# Fitting a minibinder to a DUF2283 protein

The surface this binder covers is a patch of strands and loops on a DUF2283 domain-containing protein from Methanosphaera. It mixes acidic side chains with aliphatic and aromatic ones. The binder, a helical protein of 78 residues, meets it mainly through its third helix.

Target sequence: MDKYDYDIDVDAFVLRKSEYNYAYSIDITSEIIIDVDDKKNLIGIEFLDASKVLNVNPEVLVRPKKIIAEIKSRNDGINLIMKFEFDNLIREIDTPISTMFNNNEALIVTE

Starting binder: SPELKREMATLLGRANRNLASVEASNIEGKPELVGQIKGLIAFIESIDDPTQDQVRYARKAMAMLGRRNRRGNIIAAQ

All structures and binding effects described here are computed, and none is measured in a laboratory. Each trial mutates the reference, meaning the best design so far, and is compared with it.

## 1. Isoleucine in place of Gly66

What is the expected affinity change with isoleucine in place of Gly66? A large increase.

Glycine, on helix 3, makes no steady contact with the target, whereas isoleucine packs against target Val10. The gain plausibly comes from covering this hydrophobic side chain, and replacing a flexible glycine may also steady the helix. Other contacts appear too, including one between binder Arg70 and target Val14. This variant becomes the reference.

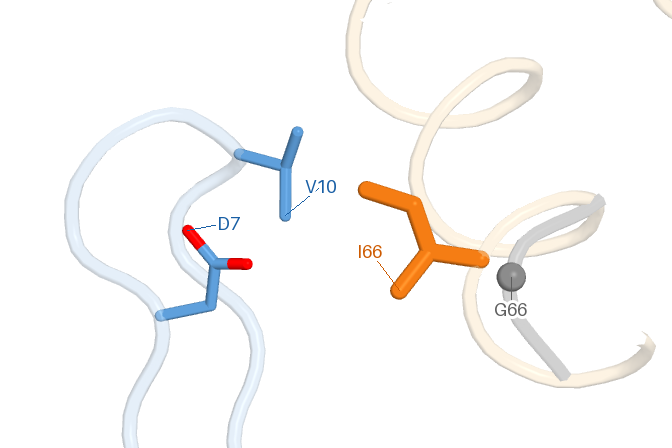
Isoleucine (orange) in place of Gly66 (grey), with target Asp7 and Val10 in blue. In every panel, a dashed line is a polar contact in that particular model; the text goes by what most predictions agree on, which may be fewer bonds.

## 2. Valine in place of Ile66

How is the predicted favourability of binding affected by valine in place of Ile66? It goes down sharply.

Valine is just one carbon smaller than the isoleucine resting on target Val10, yet the variant cannot be placed on the target with confidence. Shorter reach is a reasonable guess at the cause, though there are no contacts to confirm it. Ile66 stays.

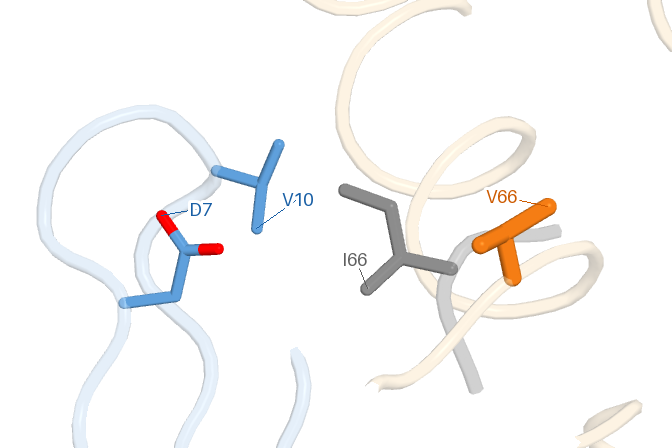
Valine in place of Ile66, laid onto the reference pose, with target Asp7 and Val10.

## 3. Serine in place of Ala63, tryptophan in place of Arg67

What is the modelled binding consequence of these two helix 3 mutations? Decline.

Serine keeps alanine's packing against target Val10 and adds a hydrogen bond to its backbone. Arg67 forms salt bridges with the target's Asp35 and Glu46, hydrogen-bonds to Ser25 and lies against Ile33. Tryptophan instead touches the target's Val14, Arg16 and Tyr20 and hydrogen-bonds to Glu46. The lost charge pairing may outweigh the new packing, but neither mutation is tested alone. Both are dropped.

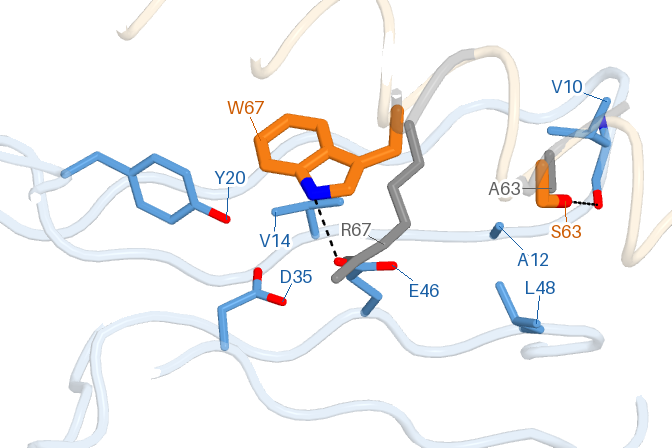
Serine in place of Ala63 and tryptophan in place of Arg67, with target residues including Val10, Val14, Tyr20 and Glu46.

## 4. Alanine in place of Met62

What affinity change is expected from alanine in place of Met62? A large decrease.

Met62, a helical turn from binder Ile66, also leans on target Val10. With alanine, no reliable bound arrangement emerges, which suggests that a methyl group is too small to cover the valine from here. Met62 is kept.

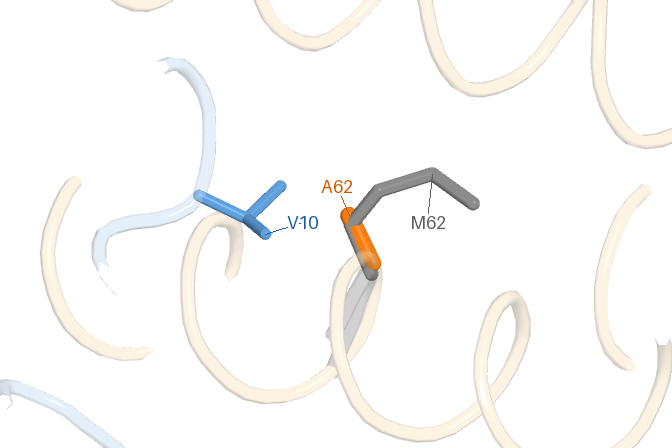
Alanine in place of Met62, laid onto the reference pose, with target Val10.

## 5. Histidine in place of Gln78

How does the computed favourability of binding respond to histidine in place of Gln78? It goes down.

At the binder's tail, glutamine rests on target Tyr20 and hydrogen-bonds to its backbone. Histidine finds no lasting contact, so the flexible amide seems better suited to holding this end down. The reference stands.

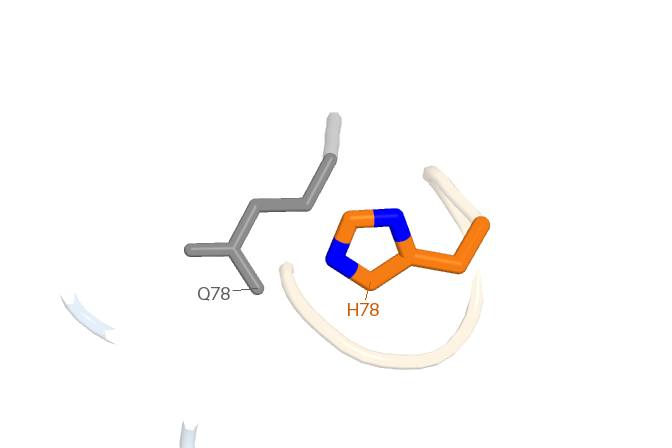
Histidine in place of Gln78, with the reference binder laid onto the new pose.

## 6. Alanine in place of Arg67, leucine in place of Ile74

What, briefly, is the predicted consequence of this pair for binding? A steep decline.

Alanine only grazes target Glu46, giving up the salt bridges and hydrogen bond of Arg67. Further along helix 3, leucine keeps isoleucine's contact with target Tyr20 but loses target Arg16. The missing arginine looks the likelier cause, although the two effects cannot be separated here. Neither mutation is carried forward.

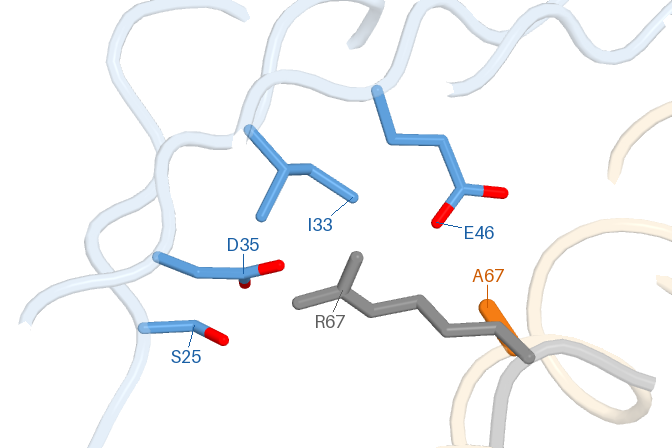
Alanine in place of Arg67, with target Ser25, Ile33, Asp35 and Glu46.

## 7. Isoleucine in place of Arg59, histidine in place of Lys60

What is the expected affinity change when these helix 3 neighbours are replaced? None to speak of.

Isoleucine sits against target Val10 as arginine does. Histidine gives up lysine's salt bridge to target Glu31 and only brushes the target's Ser30 and Leu48. Either that bridge matters little or the mutations offset each other. The reference is unchanged.

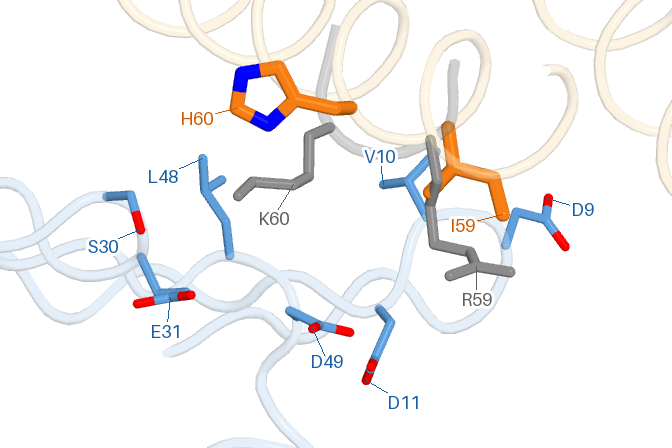
Isoleucine in place of Arg59 and histidine in place of Lys60, with target residues including Val10, Ser30, Glu31 and Leu48.

## 8. Valine in place of Arg59, alanine in place of Arg71

How is the modelled favourability of binding affected by these two smaller side chains? It falls a long way.

In the reference, Arg59 lies against target Val10, and Arg71, late in helix 3, against target Tyr20 and Tyr22. Shortening both may remove too much packing, but the variant's placement is too uncertain to show which matters more. Both mutations are set aside.

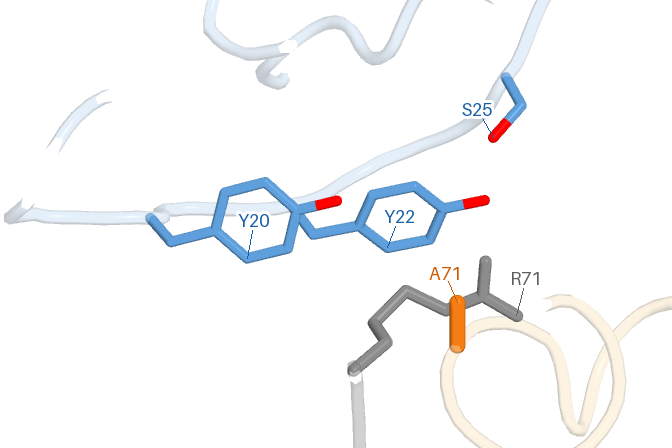
Alanine in place of Arg71, laid onto the reference pose, with target Tyr20, Tyr22 and Ser25.

## 9. Glutamate in place of Arg71

In short, what is the computed binding consequence of glutamate in place of Arg71? A large decline.

Arginine's packing against target Tyr20 and Tyr22 disappears, and glutamate makes no steady contact instead. A shorter, negatively charged side chain is probably a poor partner for aromatic rings on an already acidic surface. The reference stays as it is.

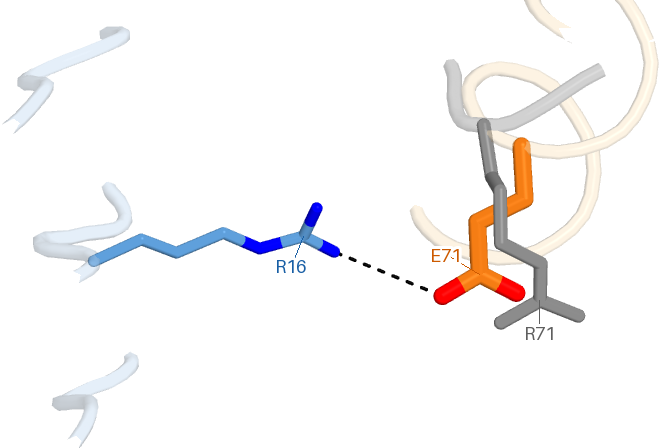
Glutamate in place of Arg71, with the reference binder laid onto the new pose and target Arg16 drawn.

## 10. Alanine in place of Arg14, tryptophan in place of Arg70

What affinity change is expected from replacing these two arginines? A decrease.

On helix 1, alanine loses Arg14's salt bridges to target Asp7 and Asp9, while binder Arg17 picks up Asp9. On helix 3, tryptophan keeps Arg70's contact with target Val14 and adds target Arg16, but cannot form the salt bridge to target Glu46. This trial alone cannot say which change is costly, and the pair is not kept.

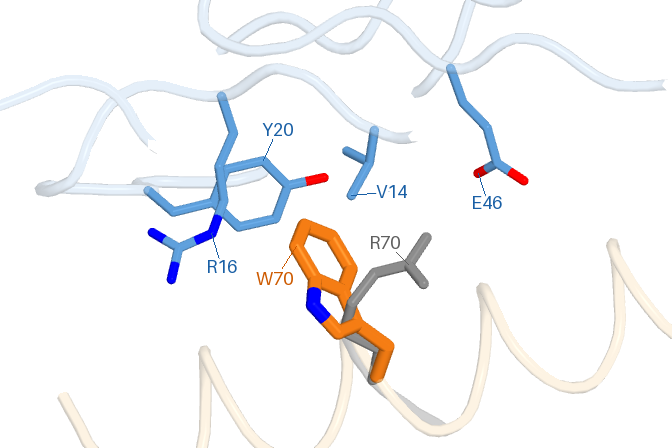
Tryptophan in place of Arg70, with target Val14, Arg16, Tyr20 and Glu46.

## 11. Alanine in place of Arg14

How is the predicted favourability of binding affected by alanine in place of Arg14 alone? It goes up.

The bridges to target Asp7 and Asp9 again vanish, alanine merely skims the target, and binder Arg17 pairs with Asp9. These contacts do not readily explain the gain. The result does point to tryptophan at 70 as the harmful mutation in trial 10. Ala14 joins Ile66 in the new reference.

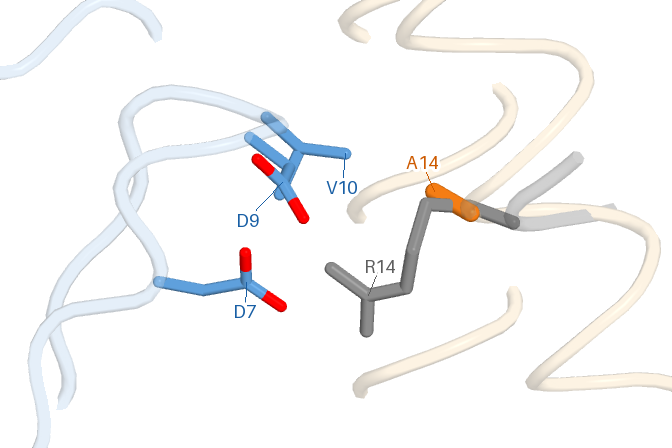
Alanine in place of Arg14, with target Asp7, Asp9 and Val10.

## 12. Leucine in place of Arg70

Put briefly, what does leucine in place of Arg70 mean for modelled binding? A severe decline.

Leucine loses the salt bridge to target Glu46 and makes only glancing contact with target Asp5 and Val14. Since tryptophan also appears harmful here, the position seems to need a positive charge more than hydrophobic bulk. Arg70 remains.

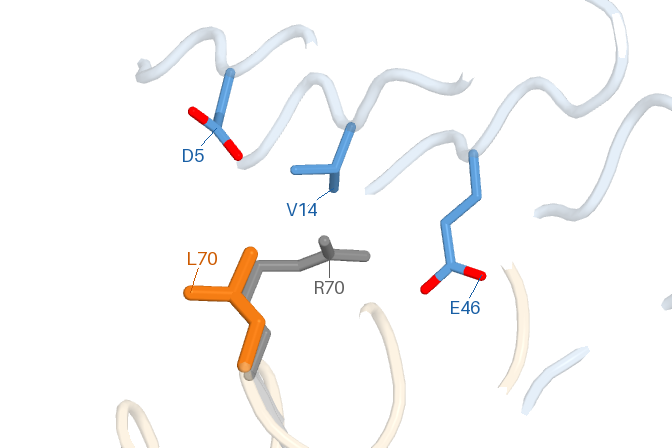
Leucine in place of Arg70, with target Asp5, Val14 and Glu46.

## 13. Histidine in place of Arg67

What is the expected affinity change with histidine in place of Arg67? A large decrease.

Histidine touches the target's Val14 and Glu46, but lacks arginine's salt bridges to Asp35 and Glu46 and its hydrogen bond to Ser25. Binder Arg70 loses its own bridge to Glu46 as well. Together with trials 3 and 6, this suggests that these acidic strands call for a long, positively charged side chain. Arg67 is retained.

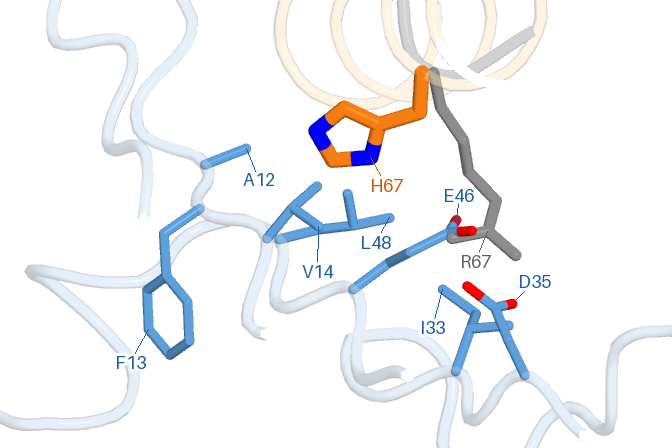
Histidine in place of Arg67, with target residues including Val14, Ile33, Asp35 and Glu46.

## 14. Aspartate in place of Arg56, methionine in place of Arg71

How does the computed favourability of binding respond to these mutations at opposite ends of helix 3? It goes up.

Arg56 pairs with target Glu31 and Asp49, whereas aspartate pairs with target Lys52, a like charge that sits close to the arginine in the starting design. Methionine keeps Arg71's contact with target Tyr22, though not Tyr20, and binder Gln78 gains packing and a backbone hydrogen bond with Tyr22.

Methionine's long, sulfur-containing side chain generally suits aromatic rings, but the gain could come from either mutation. Both enter the reference.

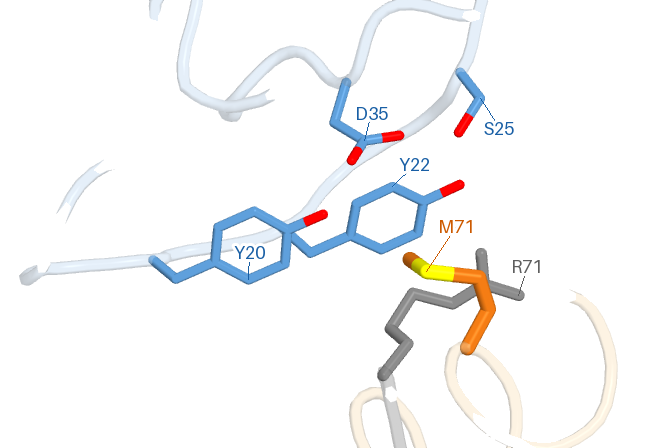
Methionine in place of Arg71, with target Tyr20, Tyr22, Ser25 and Asp35.

## 15. Leucine in place of Met62

What is the predicted binding consequence of leucine in place of Met62? Negligible.

Leucine packs against target Val10, as methionine does. Set beside the alanine of trial 4, this suggests that hydrophobic size matters more here than exact shape. The reference keeps Met62.

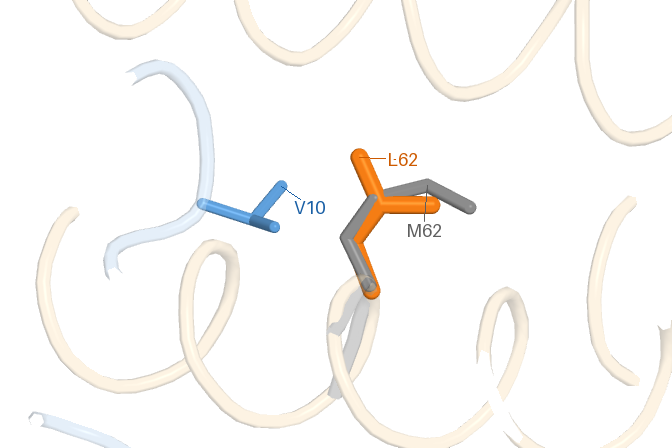
Leucine in place of Met62, with target Val10.

## 16. Tyrosine in place of Arg17

What affinity change is expected from tyrosine in place of Arg17? Essentially none.

In the current reference, this helix 1 arginine scarcely reaches target Asp9, and tyrosine has no persistent contact, so there is apparently little to lose. Arg17 stays.

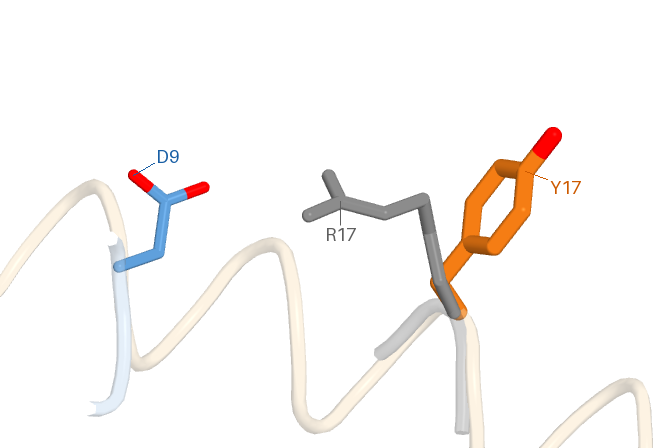
Tyrosine in place of Arg17, with target Asp9.

## What this target wants from a binder

The best design of the series is the variant from trial 14, carrying Ala14, Asp56, Ile66 and Met71. It is predicted to bind far better than the start, and its interface is modelled with confidence.

Final binder: SPELKREMATLLGAANRNLASVEASNIEGKPELVGQIKGLIAFIESIDDPTQDQVDYARKAMAMLIRRNRMGNIIAAQ

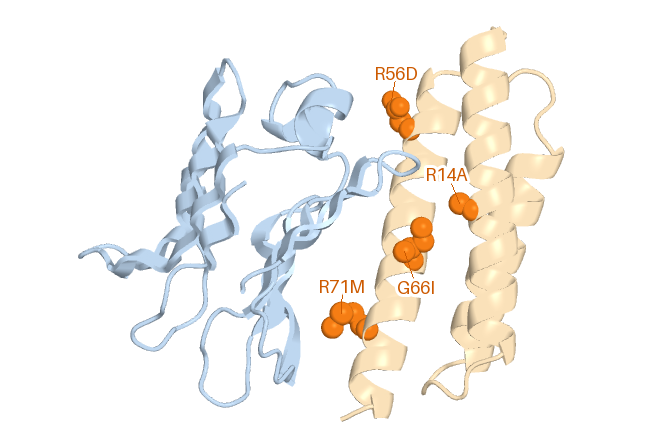
The final complex, with the target in pale blue, the binder in pale orange and the side chains that differ from the start as orange spheres.

The predictions favour a helix that surrounds target Val10 using binder positions 59, 62, 63 and 66, with a sizeable hydrophobic residue such as methionine or leucine at 62 and isoleucine at 66. They also favour arginine at 67, facing target Asp35 and Glu46, and at 70, facing Glu46.

Target Tyr20 and Tyr22 are covered by the binder's Met71, Ile74, Ile75 and Gln78, where a long side chain at 71 and a backbone-binding amide at 78 appear useful. Alanine is preferred to arginine at 14, and aspartate at 56 suits target Lys52, at least alongside Met71.

The changes to avoid, by these predictions, are small side chains at 62 or 66, loss of the positive charge at 67 or 70, glutamate at 71 and histidine at 78.